The site on ribosomal protein uL6 from Maridesulfovibrio salexigens posed a mixed chemical problem: a binder had to cover a helical face of leucine, alanine and glycine while accommodating the arginines and lysines around it. All structures and binding outcomes here were computed, and none was measured.

Target sequence: MSRIGKKPIDIPSGVEVTVGADVVSVKGPKGTITTPVHPMVSFTVADNAVEVKRSGDSRQERAQHGLHRSLLANCIEGVSKGFSKTLEVVGVGYKVNVQGKNIVLNVGFSHPVNYELPAGIEASAEGNTKLTISGVDKQLVGEVAAQLRRVRPPEPYKGKGIKYIDEQIRRKAGKSGK

Starting minibinder, 78 residues: QEEREKEALDDRGNGADLFRDFYDFYEDEDEDDIYEDFFELFSERGLRRMLRHLEENMNPDDELMRELARRLRERLAQ

Folding the sequences together gives this model.
Amino acid sequence: MSRIGKKPIDIPSGVEVTVGADVVSVKGPKGTITTPVHPMVSFTVADNAVEVKRSGDSRQERAQHGLHRSLLANCIEGVSKGFSKTLEVVGVGYKVNVQGKNIVLNVGFSHPVNYELPAGIEASAEGNTKLTISGVDKQLVGEVAAQLRRVRPPEPYKGKGIKYIDEQIRRKAGKSGK
Amino acid sequence: QEEREKEALDDRGNGADLFRDFYDFYEDEDEDDIYEDFFELFSERGLRRMLRHLEENMNPDDELMRELARRLRERLAQ
Repeated sequence: MSRIGKKPIDIPSGVEVTVGADVVSVKGPKGTITTPVHPMVSFTVADNAVEVKRSGDSRQERAQHGLHRSLLANCIEGVSKGFSKTLEVVGVGYKVNVQGKNIVLNVGFSHPVNYELPAGIEASAEGNTKLTISGVDKQLVGEVAAQLRRVRPPEPYKGKGIKYIDEQIRRKAGKSGK
Repeated sequence: QEEREKEALDDRGNGADLFRDFYDFYEDEDEDDIYEDFFELFSERGLRRMLRHLEENMNPDDELMRELARRLRERLAQ
């Protein structure tokens, strides 16, 4: 039995966790998100914490327990702190613009590329080369960031394209890998 | 019913975004079991989507995600 899985997840002030029959609903300052209830996993909400329990000790039960603890912890963090990913547009003439829920990318195609943000996701741009995607749903933030990067991934030689801010740009192709 | 649960998890989003928290939860277990137990939560389709996502998003400095991708390749090759 894992000790970490038995530790209650802290519920920050302003966050409300409600356990239903089919979903756990998590409400906080940044919004509301749900995660499903699994038959092998149960939840006990106390004053400032939620305890995640499993029905037995099989590997499947331990895996489901870890998964649903992780999902709930992410919901709590998402509605309190939020999640974000920052992208950088690299290349002469490449730029990004945010117009409400629409992102306009000028990244070397003959026409601008428009990307419409899904519900629950916000974006902001800094100096038309940095784009931050944010929201309460960790997986959705990651997926949106990945979709935007996929529009023009960094090329392996000069690194032109859309990259994560912390992504290593490959060095010049003419030098051998020493 | 178990297959429907795996399909629902697959459709929720990319499992790679869950792995760091899952890994931290299992730090008292055998490391090979952590990866295997995580992979058993997803369908083969979900695992292939996870690997594609890891390969396409290219953060080579994230050692945990690199190891996840390496082990996932090994599993899917069998």

The starting binder laid Leu9, Leu18, Phe22 and Leu41 against the target helix that carries Ala63, Gly66, Leu67 and Leu71, while its third helix offered carboxylates to target Arg59. Each round mutated the best binder so far, which I call the reference.

## Round 1: Around the nonpolar face

Checked in silico, L9W, G15Q, F22S and L41F looked like a severe downgrade. Binder Leu9, Phe22 and Leu41 had converged on target Leu67, and the variant could not be placed reliably. Removing one ring while enlarging both leucines probably spoiled that fit.

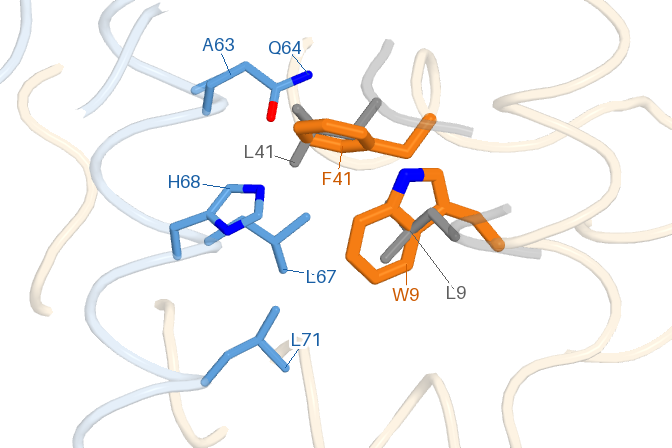
L41F and L9W near target Ala63, Gln64, Leu67 and Leu71, with old side chains gray, new ones orange and target residues blue. Throughout, dashed lines are the polar contacts of just the one model drawn; the text goes by what most predictions agree on, which may be fewer bonds.

## Round 2: Redistributing charge

Benchmarked against the reference, the E27V, H53I and N57D variant ranked about equally for predicted binding and was not kept. Binder Asp57 gained a salt bridge to target Arg150 and a backbone hydrogen bond with target Tyr164. Binder Val27 only grazed the target's N-terminus, and Ile53 found no lasting partner. Gains and costs may have cancelled.

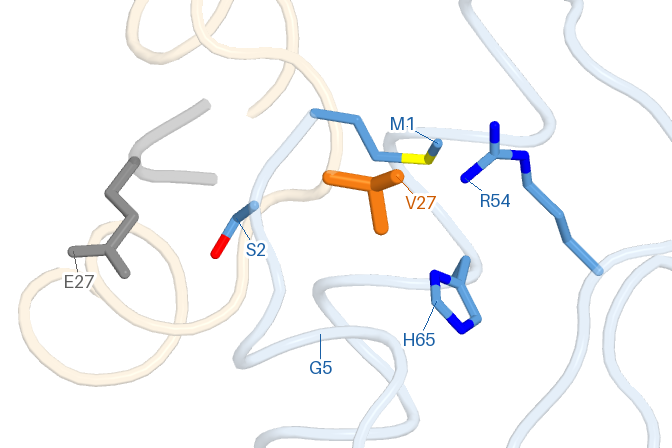
E27V near target Met1, Ser2 and Gly5, with the old binder laid onto the new pose.

## Round 3: The first two helices

My guess from the models is that L9F, G13R, D17T and F25M left binding about unchanged, so the starting design stayed. Binder Phe9 still met target Leu67, and Met25 retained the old ring's contacts with target Gly5 and Arg69. Binder Arg13 paired with target Asp137, but Tyr26 of the binder lost its packing.

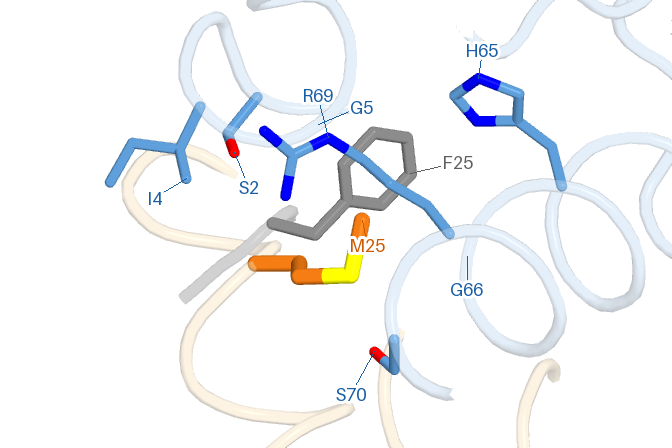
F25M among target Ser2, Gly5, Gly66 and Arg69.

## Round 4: One mutation in each of four helices

E5L, F22N, D37E and N57W came out of the calculation as a large downgrade, with no trustworthy pose to inspect. I suspect that asparagine poorly replaced the ring covering target Ala63, Gly66 and Leu67, although the other mutations could share the blame.

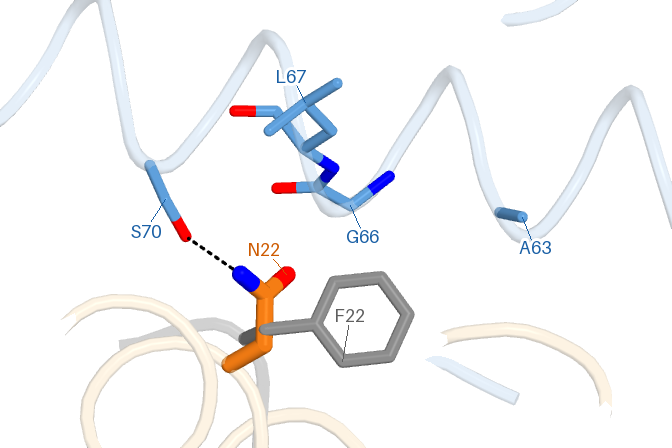
F22N beside target Ala63, Gly66 and Leu67.

## Round 5: Acids and amides

The D17E, D37N and N57D variant ranked higher for predicted binding and became the reference. The binder's longer Glu17 reached target Lys85, and Asn37 traded a salt bridge with target Arg59 for a hydrogen bond. Binder Asp57 again engaged target Arg150 and Tyr164, while the following loop settled against target Asp166 and Glu167. Since N57D also appeared in the neutral second round, the accompanying mutations apparently mattered.

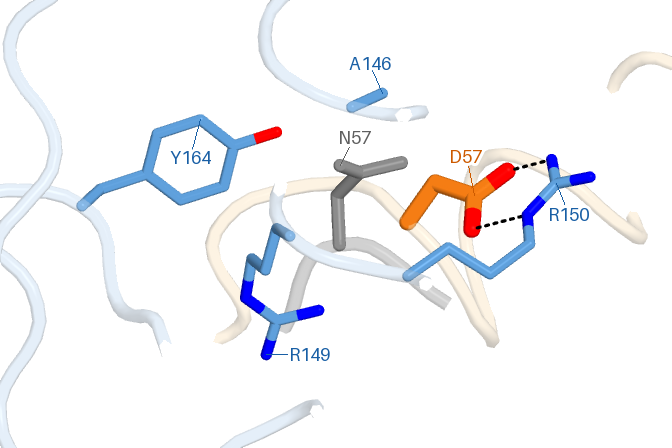
N57D with target Ala146, Arg149, Arg150 and Tyr164.

## Round 6: One leucine out, another in

My reading of the prediction is that E2N, L18S and D28L weakened binding greatly. Binder Leu18 had rested on target Leu71 and Gln139, packing that the small, polar serine did not reproduce. D28L also removed a salt bridge to target Arg3, so either loss could be responsible.

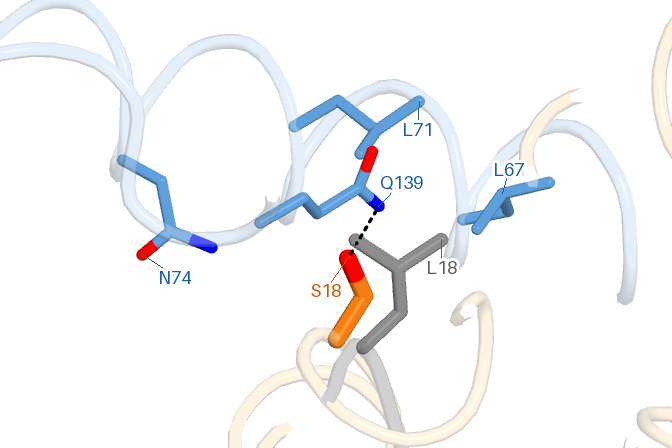
L18S near target Leu71, Asn74 and Gln139.

## Round 7: Helices 2 and 3

Checked computationally, G15A, D24E, D33E and E40S looked like an upgrade, and all were carried forward. Binder position 24, previously unengaged, now lay against target Ile4 with a hydrogen bond between their backbones. The binder's acid at 33 switched from target Arg59 to Arg62. Binder Ala15 and Ser40 made only glancing contact, though alanine in place of glycine may have steadied helix 2.

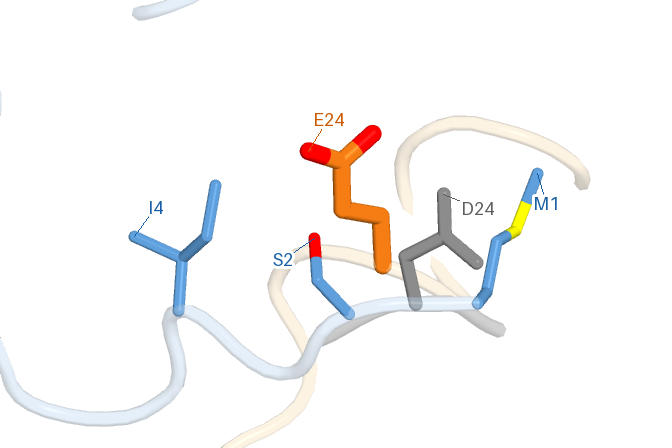
D24E beside target Met1, Ser2 and Ile4.

## Round 8: Helix 2 and the last loop

Set against the reference, the E17I, F22N and D61E variant ranked lower for predicted binding. Binder Asn22 hardly reached target Gly66 and Leu67, which phenylalanine had covered. The other mutations gave up salt bridges to target Lys85 and Arg170, so both packing and electrostatics plausibly suffered.

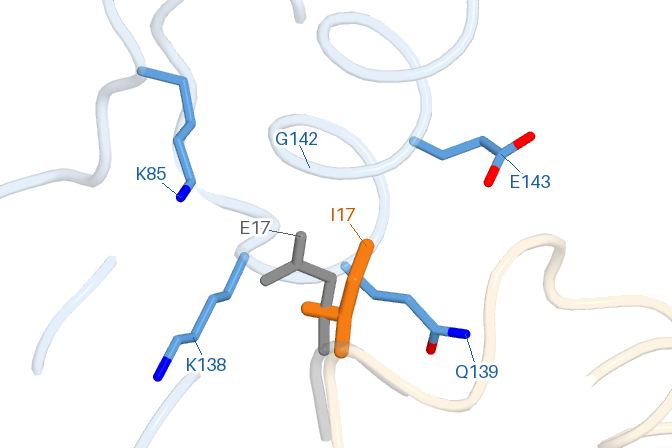
E17I near target Lys85, Gln139 and Gly142.

## Round 9: Position 9 and the acidic loop

I expect from the models that L9F, E27A and E29D weakened binding. Binder Glu27 had formed a salt bridge with target Arg54 and a hydrogen bond with target His65, neither available to a methyl group. That seems the likeliest cost, since binder Phe9 kept its contact with target Leu67 and position 29 remained peripheral.

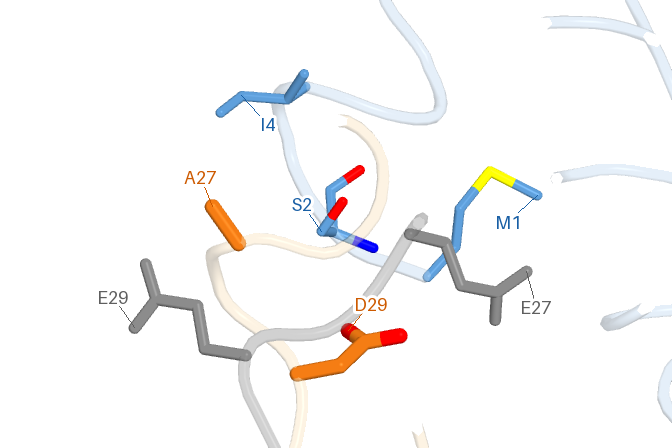
E27A and E29D near target Met1, Ser2 and Ile4, with the old binder laid onto the new pose.

## Round 10: Two acids and a ring

In silico, D21A, F22Y and E29F looked like a downgrade. Binder Asp21 had linked target Asn74 and Lys138, whereas alanine merely leaned on target Ser70. Binder Tyr22 still covered target Gly66 and Leu67, and Phe29 only brushed the target. I suspect the missing carboxylate, without being able to clear the added hydroxyl.

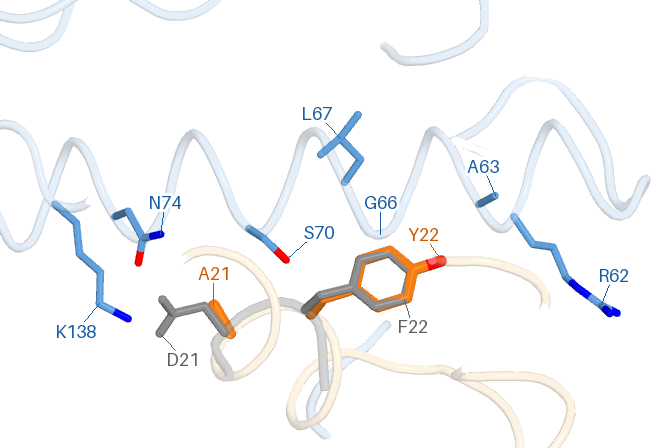
F22Y and D21A with target Gly66, Leu67, Ser70, Asn74 and Lys138.

## Round 11: Hydrophobic groups at the rim

The E24M, E29Y and S40F variant ranked level with the reference for modelled binding and was set aside. Binder Met24 stayed on target Ile4 without the backbone hydrogen bond, while the new rings met target Arg3, Arg59 and Gln60. Binder Glu36 lost its salt bridge to target Arg59, perhaps offsetting the added packing.

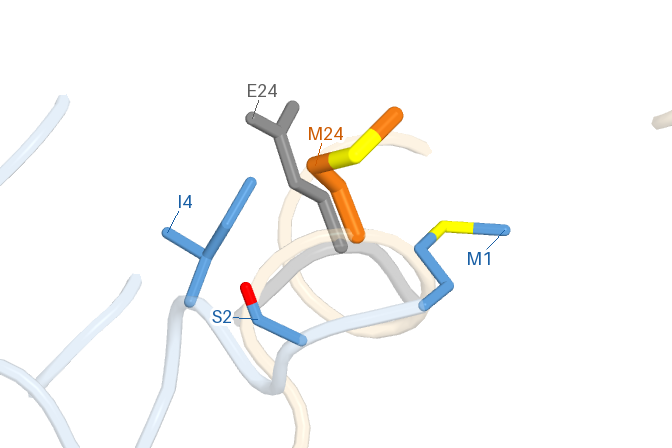
E24M beside target Met1, Ser2 and Ile4.

## Round 12: Relocating carboxylates

My guess, on the computed evidence, is that E17D, F25E, D57N and N59D weakened binding. Binder Glu25 paired with target Arg69 but surrendered the ring's contacts with target Ile4, Ser70 and Ala73. Salt bridges from binder positions 17 and 57 disappeared, and binder Asp59 sat near the like-charged target Glu167. Any of these could have contributed.

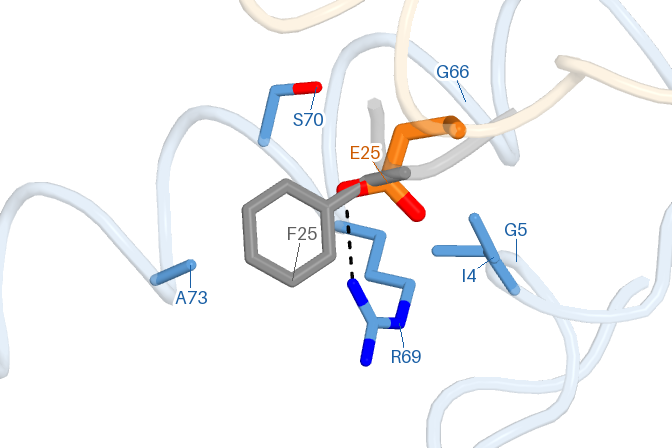
F25E among target Ile4, Arg69, Ser70 and Ala73.

## Round 13: Aromatics along helix 2

When modelled, N14E, R20Y, E24Y and Y26W looked like a steep downgrade. Neither new tyrosine held on to the target, so binder position 24 lost target Ile4. Binder Trp26 lay on target Arg62 and Gly66, but a backbone hydrogen bond with target Arg3 went, as did the salt bridge from binder Glu27. The extra bulk may have displaced this segment.

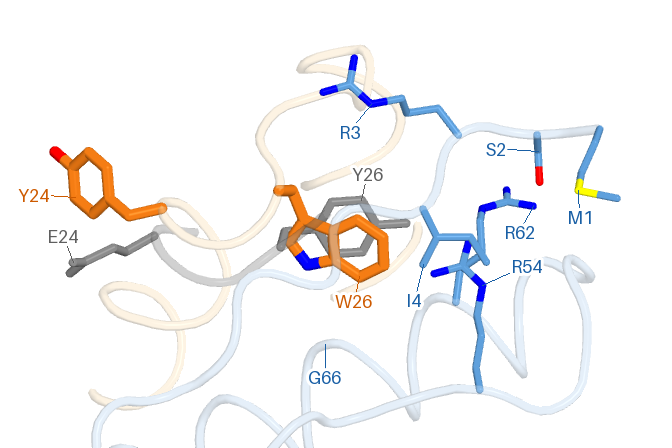
Y26W and E24Y near target Arg3, Ile4, Arg62 and Gly66.

## Round 14: Scattered positions

Benchmarked against the reference, the E5L, E24K, H53D and L64F variant ranked higher for predicted binding and replaced it. At binder position 5, a hydrogen bond to target His38 gave way to packing against target Pro36 and His38, rings that suit a leucine. Binder Asp53 added a salt bridge to target Arg150. These gains perhaps outweighed a looser hold on target Ile4 and lost salt bridges to target Lys85 and Arg54. Binder Phe64 stayed off the interface, so contacts say nothing of its role.

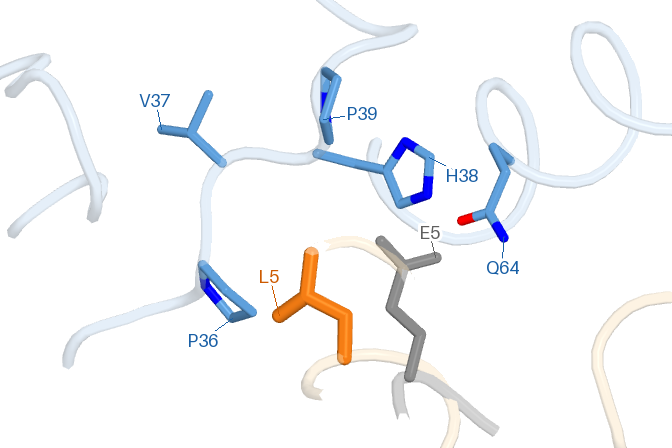
E5L beside target Pro36, His38 and Pro39.

## Round 15: Nonpolar substitutions

I would guess from the prediction that L5I, F25L, Y26F and R49L left binding much the same, and the reference stood. Binder Ile5 kept the leucine's partners, Leu25 still covered target Ile4 and Arg69, and Phe26 remained on target Arg62 and Gly66. The tyrosine's hydrogen bond therefore seemed dispensable here. Binder Leu49 made no persistent contact.

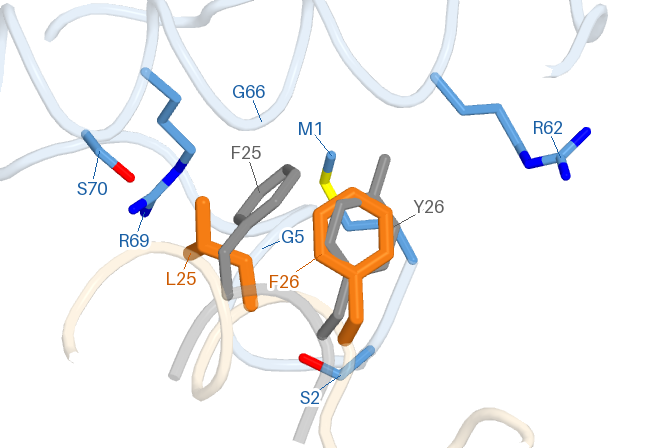
F25L and Y26F among target Met1, Ser2, Arg62, Gly66 and Arg69.

## Round 16: The face of helix 2

Checked in silico, E17D, D21L, F25Q and Y26I looked like a major downgrade. Binder Leu21 lacked the aspartate's links to target Asn74 and Lys138, and Gln25 hydrogen-bonded to target Arg69 but left target Ile4. The binder's shorter Asp17 and Ile26 scarcely reached the surface. Loosening so much of one helix at once probably explains the drop.

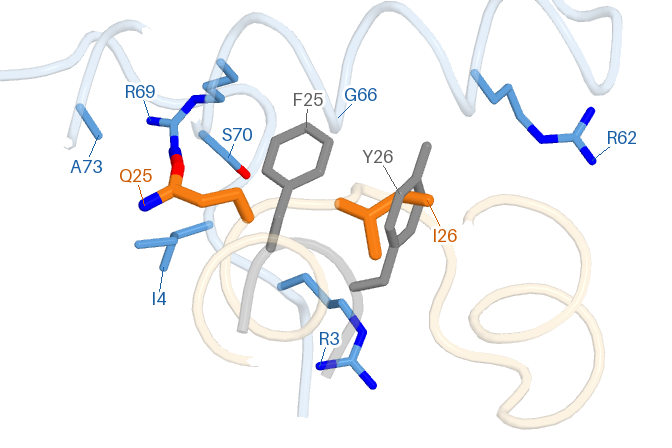
F25Q and Y26I near target Ile4, Arg62, Gly66 and Arg69.

## The resulting design

The best design came from round 14 and ranked far above the start for predicted binding, with a confidently modelled interface. It accumulated the mutations of rounds 5, 7 and 14, amounting to E5L, G15A, D17E, D24K, D33E, D37N, E40S, H53D, N57D and L64F.

Final sequence: QEERLKEALDDRGNAAELFRDFYKFYEDEDEDEIYENFFSLFSERGLRRMLRDLEEDMNPDDEFMRELARRLRERLAQ

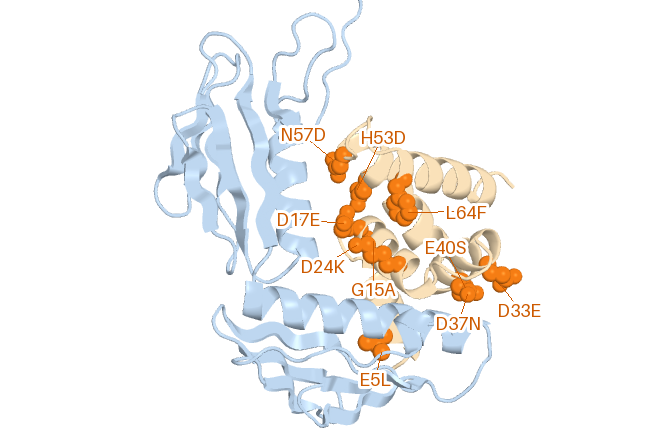
The final complex, with the target pale blue, the binder pale orange and side chains that differ from the start as orange spheres.

## What this target wants

The predictions favored a nonpolar center, with binder Leu9, Leu18, Phe22 and Leu41 over target Ala63, Gly66, Leu67 and Leu71. Beside it, they favored a hydrophobic residue at binder position 25 (phenylalanine, leucine or methionine) and tyrosine or phenylalanine at 26. Leucine or isoleucine at binder position 5 suited target Pro36 and His38.

Around that center, the models favored carboxylates facing the target's basic residues: binder Asp21 at target Lys138, binder Asp53, Glu56 and Asp57 around target Arg150, and binder Asp28, Glu33 and Asp61 at target Arg3, Arg59 and Arg170, respectively.

They disfavored binders with small polar residues at 18 or 22, polar ones at 25, tryptophan or isoleucine at 26, no acid at 21, or an acid facing target Glu167. Extra aromatics at the rim brought no predicted benefit. Because every round combined mutations, these preferences remain inferences, firmest where they recurred, as with Phe22 and Asp21 of the binder.